# Fitting a minibinder to a helical face of ClpS

This site asks a binder to cover exposed hydrophobic side chains while accommodating the glutamate, glutamine, histidine and lysine among them. Burying nonpolar surface is generally favorable, but polar groups that lose their water need new partners. The target was a ClpS adaptor core domain-containing protein from a Bacteroidales bacterium, and the binder was a 93-residue miniprotein.

Target sequence: MTKRAPRPEDSSRHEDNERSLMLINDDINSFDHVIKSLVEVCGHDNIQAEQCAVLTHIKGGCVIKIADHATLEKMSAELRELSLDTVLI

Starting binder: DELEKELKEKAKAVFSKLKSKEDISKGLKKAVKDFLSENGLESEFDKEALEELIEKAGERGAQLYIDQKEQEPDFSVEEGAQAVVYLFIILAR

Predicted complex (target, then binder):
């Protein structure tokens, strides 16, 4: 049985802080509204936003952003003000 | 509804038969063009808008299908064809 002291440098882990924001389908908002909202809030280009909007509709949800928790909470709040549902995963 | 099913079936044929992004893009452009012609919809657009719709529906439909197949190998021809229908609706507005 071997025991090892923790390394001093083990305290800096950035990838553990990233979450995923998933857009959830609804039957209320138009494709145009979803696309514009993703461009404005999440910084998608039009092609990316189109893909996400279409895939959300077909599959029920689509990951639209991966970032730190605080960034995603801000995006989620902004999307909620635009009547769009999201979940952090 | 009947029009959407017709376009969906043409797109399914493309994805079932063709494999490369370039071939799929060309096939979808032909499918969209044929769909519009067969249903008398070409007059709904001026020439430039018609060509842009055909070009973008084909290119973006192919891109979506290929990208999604790379991420999800079991992404289906049915889902791809449905996506083309929605892309067409978005682009035709």
């Amino acid at each position: 049985m071997t025991k090892r002291a923790p390394r001093p440098e083990d305290s800096s882990r950035h990838e553990d802080n990233e979450r995923s924001l998933m857009l959830i389908n609804d039957d209320i908002n138009s494709f145009d509204h979803v696309i514009k909202s993703l461009v404005e809030v999440c910084g998608h280009d039009n092609i990316q936003a189109e893909q996400c909007a279409v895939l959300t509709h077909i599959k029920g949800g689509c990951v639209i952003k991966i970032a730190d928790h605080a960034t995603l909470e801000k995006m989620s709040a902004e999307l909620r003000e635009l009547s769009l549902d999201t979940v952090l995963i | 509804d009947e029009l959407e099913k017709e376009l969906k079936e043409k797109a399914k044929a493309v994805f079932s038969k063709l494999k490369s992004k370039e071939d799929i893009s060309k096939g979808l452009k032909k499918a969209v063009k044929d769909f519009l012609s067969e249903n008398g919809l070409e007059s709904e657009f001026d020439k430039e808008a018609l060509e842009e719709l055909i070009e973008k529906a084909g290119e973006r439909g192919a891109q979506l299908y290929i990208d999604q197949k790379e991420q999800e190998p079991d992404f289906s021809v049915e889902e791809g064809a449905q996506a083309v229908v929605y892309l067409f609706i978005i682009l035709a507005r």

Nothing was measured in a laboratory: all structures and outcomes were computed predictions. Each step altered the reference, meaning the best design so far, and substitutions were carried forward only when they improved on it.

## Step 1: alanine 83 to leucine

Leucine replaced the binder's Ala83, which sat on helix 4 and grazed target Val54 and Ile58. Judged against the reference, the variant's predicted hold was far looser. Leucine pressed against Val54, while binder Leu64 lost that contact and binder Phe75 left target Leu55. The extra bulk probably disturbed the fit of its neighbors.

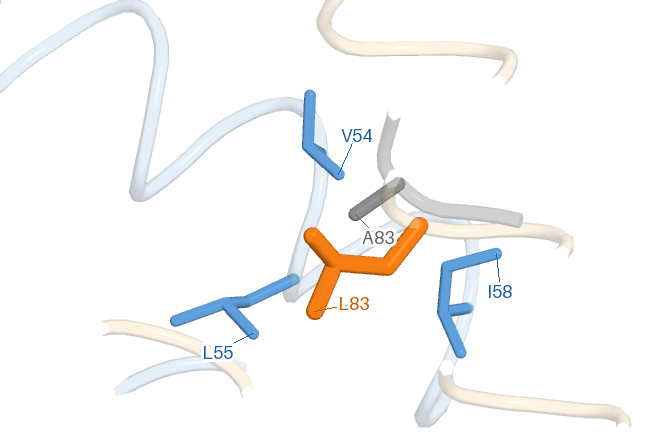
Alanine 83 to leucine, with the old side chain gray, the new one orange, and target Val54, Leu55 and Ile58 blue. These views use one predicted model apiece and draw its polar contacts as dashes; some don't hold up in repeat predictions, and the text doesn't count them.

## Step 2: alanine 83 to tryptophan

The same alanine, beside target Val54 and Ile58, became tryptophan. This appeared to compromise predicted binding severely. No reliable bound arrangement emerged, plausibly because an indole ring could not fit where a methyl group had been.

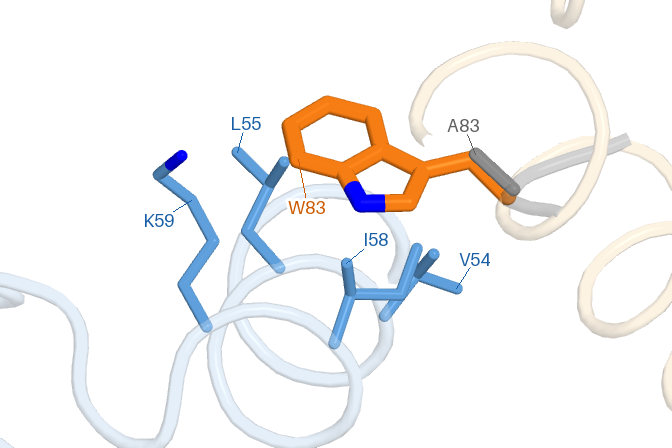
Alanine 83 to tryptophan, laid onto the earlier design's pose beside target Val54, Leu55, Ile58 and Lys59.

## Step 3: phenylalanine 75 to proline

Proline replaced binder Phe75, a loop residue resting on target Leu55. The predicted consequence for complex formation was a large loss. The variant could not be placed with confidence. Proline removes the aromatic ring and restricts the backbone, and either change could have unsettled the loop.

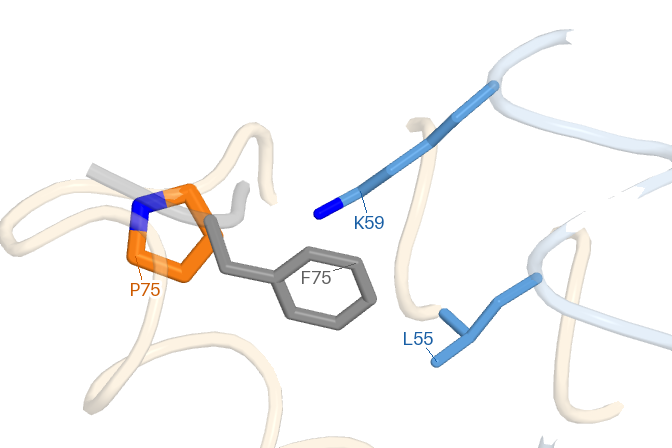
Phenylalanine 75 to proline, with target Leu55 and Lys59.

## Step 4: isoleucine 90 to methionine, leucine 91 to asparagine

Near the end of binder helix 4, methionine replaced Ile90, which touched target Phe31 and Ile35, and asparagine replaced Leu91, which brushed target Glu50. The modelled hold was looser than the reference's. Met90 kept Phe31 but traded Ile35 for Glu50, while Asn91 hardly reached Glu50. Poorer hydrophobic packing may have contributed, though neither substitution was isolated.

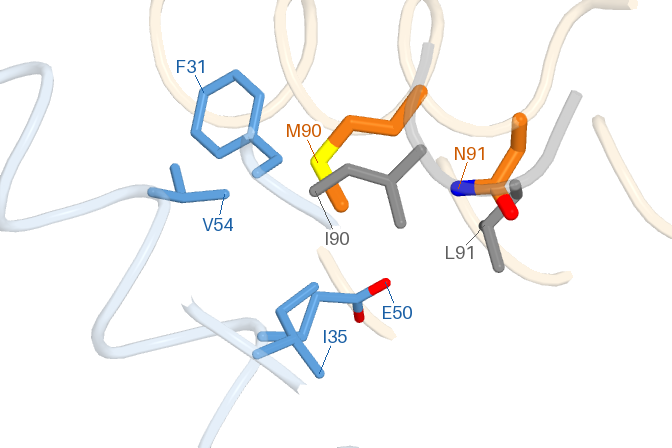
Isoleucine 90 to methionine and leucine 91 to asparagine, with target Phe31, Ile35, Glu50 and Val54.

## Step 5: tyrosine 86 to aspartate

Binder Tyr86, lying across target Phe31, Val54, His57 and Ile58 from helix 4, became aspartate. This appeared to boost predicted binding, and the variant became the reference. Asp86 gave up Ile58, kept Phe31 and Val54, and formed a hydrogen bond with His57. A short polar partner for the histidine may have helped in this particular background.

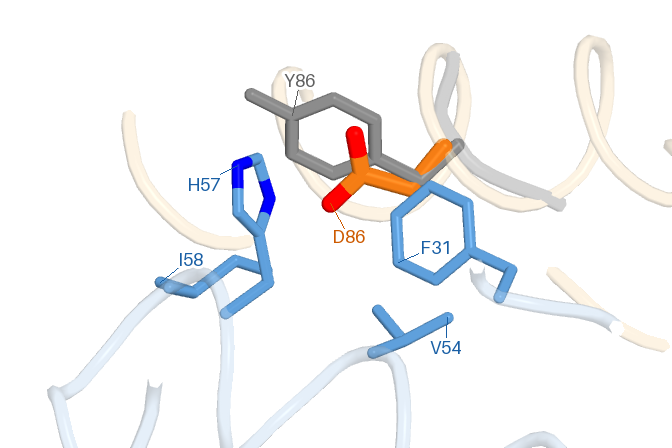
Tyrosine 86 to aspartate, with target Phe31, Val54, His57 and Ile58.

## Step 6: leucine 91 to tyrosine

Tyrosine replaced binder Leu91, which only skimmed target Glu50. For complex formation, the prediction was a gain, and Tyr91 joined Asp86 in the reference. The tyrosine lay against Glu50 and hydrogen-bonded to it, while binder Asp67 gained a hydrogen bond to target Gln51. Tyrosine's reach and hydroxyl probably turned a marginal contact into a useful one.

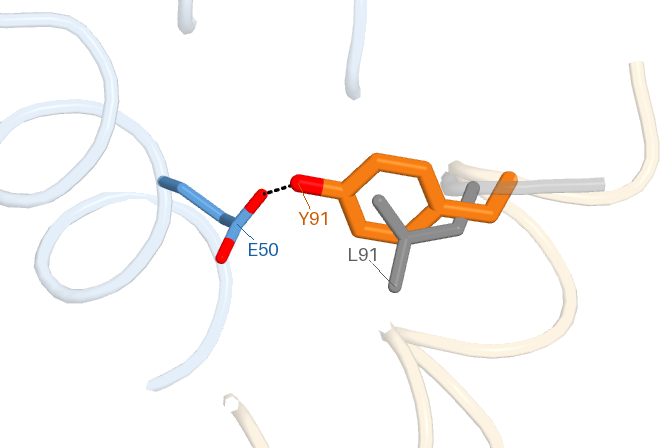
Leucine 91 to tyrosine, with target Glu50.

## Step 7: arginine 60 to tyrosine, aspartate 86 to lysine

Tyrosine replaced Arg60 on binder helix 3, which touched target Ile47 and formed a salt bridge with Glu50. Lysine replaced Asp86, the partner of target His57. Against the reference, the computed hold was much looser.

Tyr60 kept Ile47 and made a backbone hydrogen bond with target Gln51, but the salt bridge vanished, and Lys86 lost His57. Removing both polar pairings could explain the result, although their shares remained unknown.

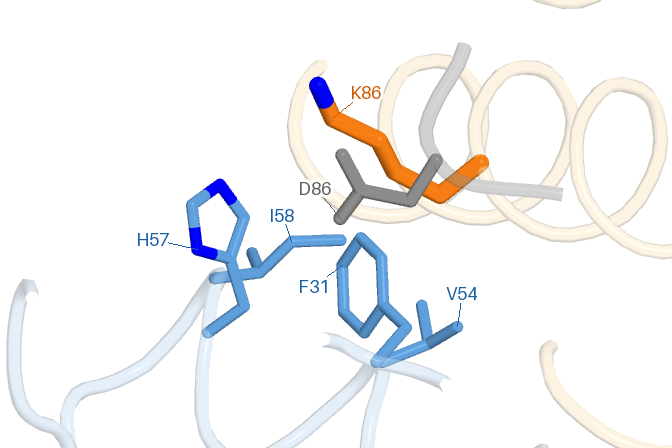
Aspartate 86 to lysine, with target Phe31, Val54, His57 and Ile58.

## Step 8: serine 37 to lysine

Ser37, on binder helix 2 and without lasting target contact, became lysine. The substitution appeared neutral in the prediction. Lysine found no consistent partner either, presumably because the position lay outside the interface.

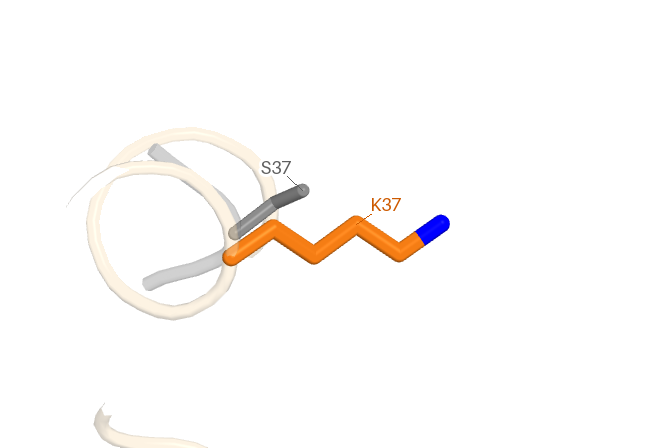
Serine 37 to lysine, with no target residue near enough to draw.

## Step 9: aspartate 86 to isoleucine, isoleucine 90 to leucine

Binder Asp86, against target Phe31, Val54 and His57, became isoleucine, and Ile90, against target Phe31 and Ile35, became leucine. The pair made no appreciable difference to predicted complex formation. Ile86 lost the hydrogen bond but reached target Ile58, while Leu90 kept only Phe31. New nonpolar contact may have offset the losses.

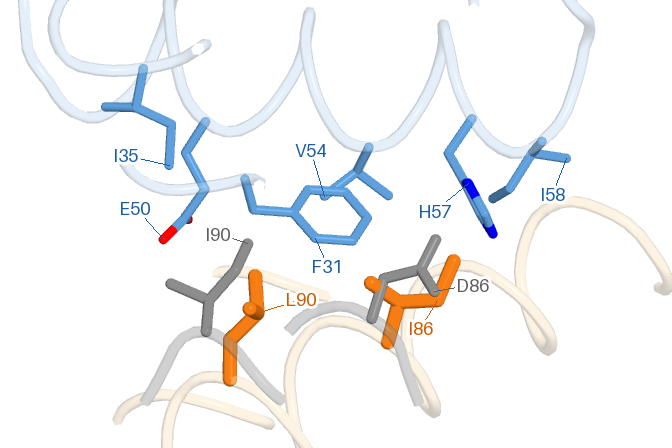
Aspartate 86 to isoleucine and isoleucine 90 to leucine, with target Phe31, Ile35, Glu50, Val54, His57 and Ile58.

## Step 10: leucine 64 to phenylalanine, leucine 87 to tyrosine

Phenylalanine replaced Leu64 on binder helix 3, which met target Gln51 and Val54. Tyrosine replaced Leu87 on helix 4, which met target Glu50 and Val54. The predicted hold was firmer than the reference's, and both substitutions were carried forward.

Phe64 kept the old contacts and extended to target Leu55 and Ile58, as binder Gln68 and Phe75 drew away from Leu55. Tyr87 retained only Val54. Broader hydrophobic coverage by Phe64 was a plausible cause, but the gain could be assigned only to the pair.

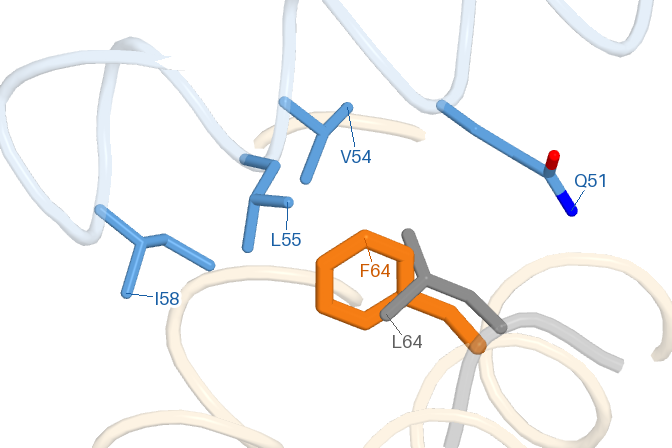
Leucine 64 to phenylalanine, with target Gln51, Val54, Leu55 and Ile58.

## Step 11: phenylalanine 75 to tyrosine, glutamate 79 to alanine

Binder Phe75, by then against target Lys59, became tyrosine. Glu79 on helix 4, which touched target Ile58 and formed a salt bridge with Lys59, became alanine. Together they appeared to compromise predicted binding. Both new residues merely grazed Ile58. Losing the packing and charge pairing at Lys59 probably outweighed a new hydrogen bond to it from binder Gln68.

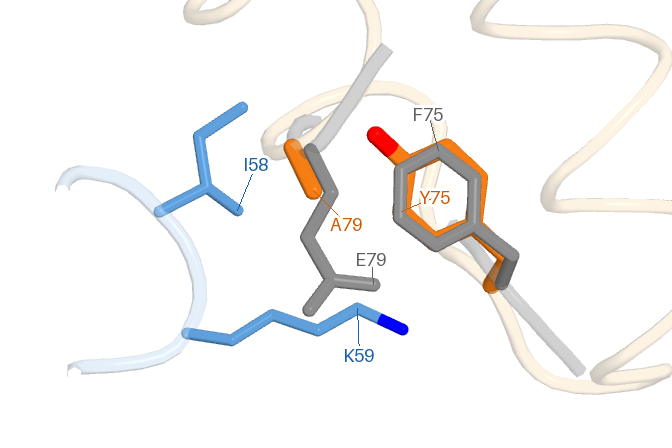
Phenylalanine 75 to tyrosine and glutamate 79 to alanine, with target Ile58 and Lys59.

## Step 12: glutamine 82 to methionine

Methionine replaced Gln82 on binder helix 4, which leaned on target His57 and Ile58. The computed effect on complex formation was negligible. Met82 kept only Ile58, suggesting that the histidine contact was dispensable or was balanced by shifts elsewhere.

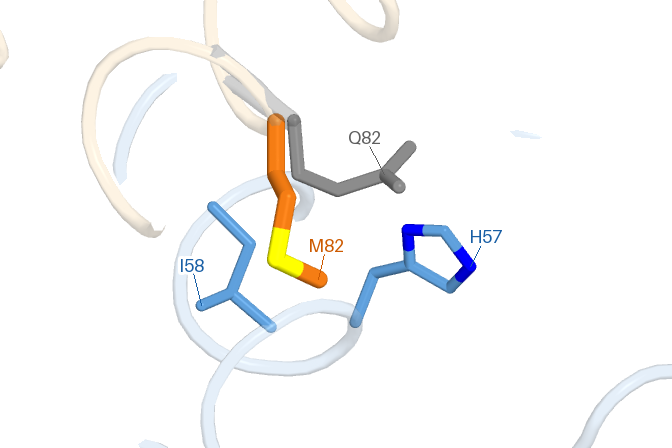
Glutamine 82 to methionine, with target His57 and Ile58.

## Step 13: aspartate 86 to tyrosine

Binder Asp86, hydrogen-bonded to target His57, reverted to tyrosine. The predicted hold was neither firmer nor looser than the reference's. Tyr86 lost that bond and regained target Ile58. Aspartate's earlier advantage apparently depended on its surroundings, which had since acquired Phe64, Tyr87 and Tyr91. The contacts did not show why.

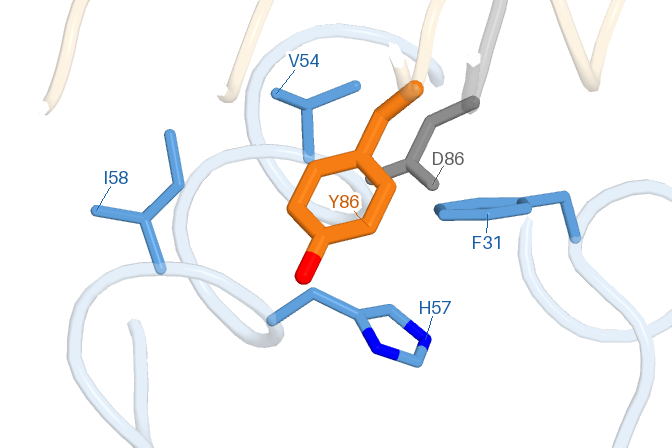
Aspartate 86 to tyrosine, with target Phe31, Val54, His57 and Ile58.

## Step 14: glutamine 68 to valine

Gln68 on binder helix 3, in glancing contact with target Leu55, became valine. This appeared neutral for modelled binding. Valine made no persistent contact, which probably mattered little with binder Phe64 already covering Leu55.

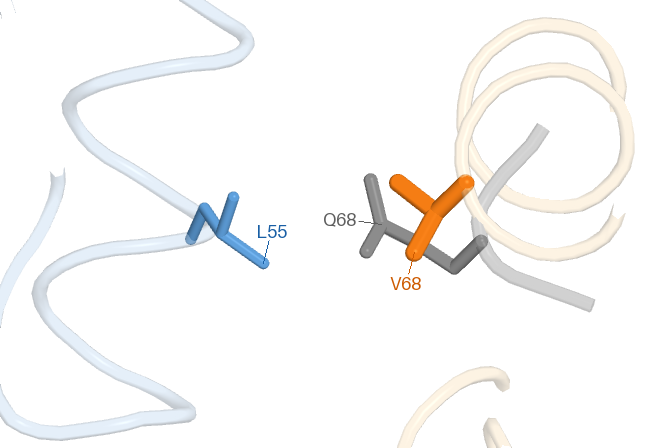
Glutamine 68 to valine, with target Leu55.

## Step 15: alanine 83 to leucine, aspartate 86 to leucine

Leucines replaced binder Ala83, close to target Val54 and Ile58, and Asp86, against target Phe31, Val54 and His57. The expected consequence for complex formation was a large loss. Both leucines contacted Val54 and Ile58, but binder Phe64 lost Ile58 and the His57 hydrogen bond disappeared. Crowding at position 83 was the likelier cause, since that leucine alone had been costly in step 1.

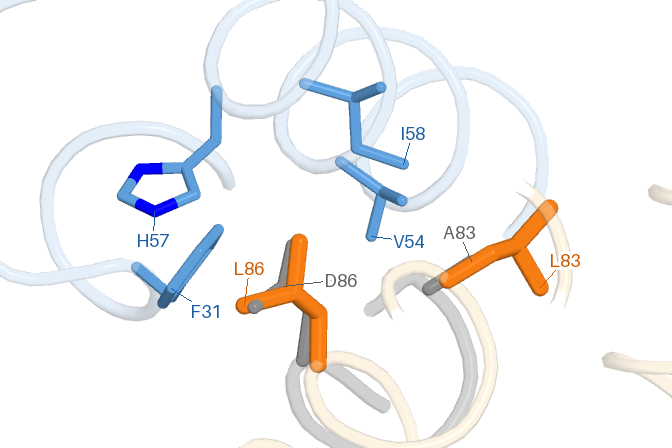
Alanine 83 to leucine and aspartate 86 to leucine, with target Phe31, Val54, His57 and Ile58.

## Step 16: glutamine 68 to asparagine, glutamine 82 to methionine

Binder Gln68, skimming target Leu55, became asparagine, and Gln82, against target His57 and Ile58, became methionine. The modelled hold roughly matched the reference's. Asn68 still brushed Leu55 and Met82 kept only Ile58, again suggesting tolerant positions.

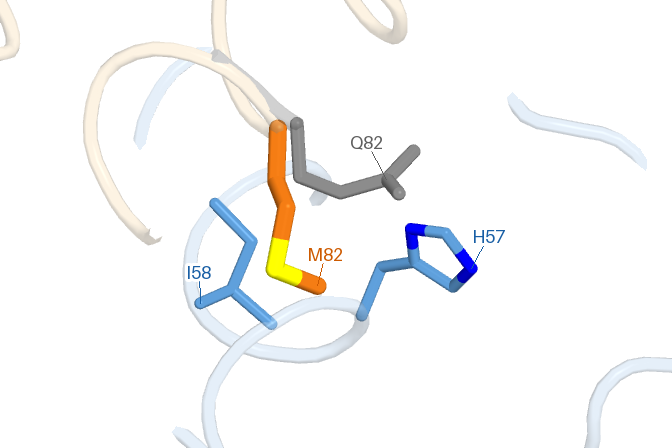
Glutamine 82 to methionine, with target His57 and Ile58.

## Step 17: aspartate 86 to asparagine

Asparagine replaced binder Asp86, which touched target Phe31 and Val54 and hydrogen-bonded to His57. The substitution appeared neutral for predicted binding. Asn86 preserved all these interactions, implying that the negative charge was unnecessary.

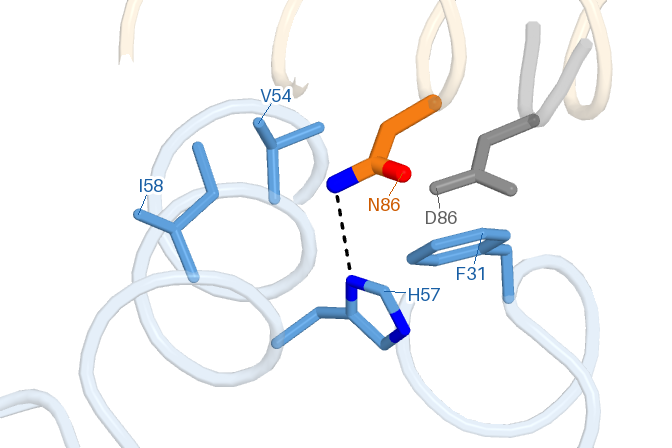
Aspartate 86 to asparagine, with target Phe31, Val54, His57 and Ile58.

## The final design

The best design came from step 10 and was predicted to bind far better than the start. It carried leucine 64 to phenylalanine, tyrosine 86 to aspartate, leucine 87 to tyrosine and leucine 91 to tyrosine.

Final binder: DELEKELKEKAKAVFSKLKSKEDISKGLKKAVKDFLSENGLESEFDKEALEELIEKAGERGAQFYIDQKEQEPDFSVEEGAQAVVDYFIIYAR

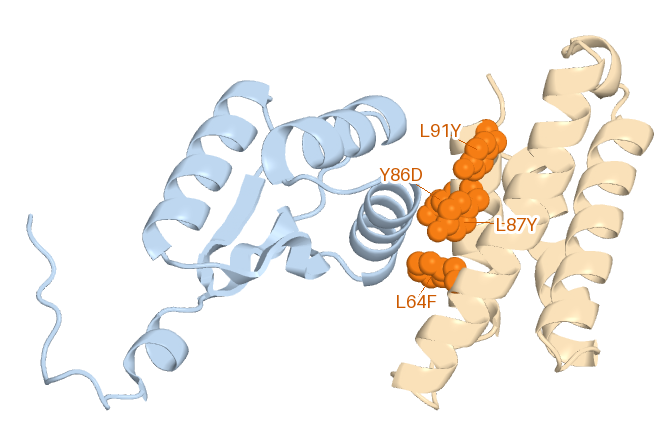
The final complex, with the target pale blue, the binder pale orange, and side chains that differ from the start as orange spheres.

## What this target wants from a binder

The predictions favored close nonpolar coverage of target Val54, Leu55 and Ile58, with aromatic residues at binder positions 64 and 87, tested only together, and a small alanine at 83. Binder Ile89 and Ile90 covered target Phe31, with Ile90 also reaching Ile35.

Around that center, the favored design supplied polar partners. Target Glu50 received a hydrogen bond from binder Tyr91 and a salt bridge from Arg60, while target Lys59 paired with binder Glu72 and Glu79 and rested against Phe75. Binder position 86 ultimately accepted aspartate, asparagine or tyrosine about equally, and positions 37, 68 and 82 tolerated the substitutions tried.

The predictions argued most clearly against bulk at binder position 83 and proline at 75. They also disfavored methionine at 90 combined with asparagine at 91, and the paired substitutions that removed a salt bridge to target Glu50 or Lys59.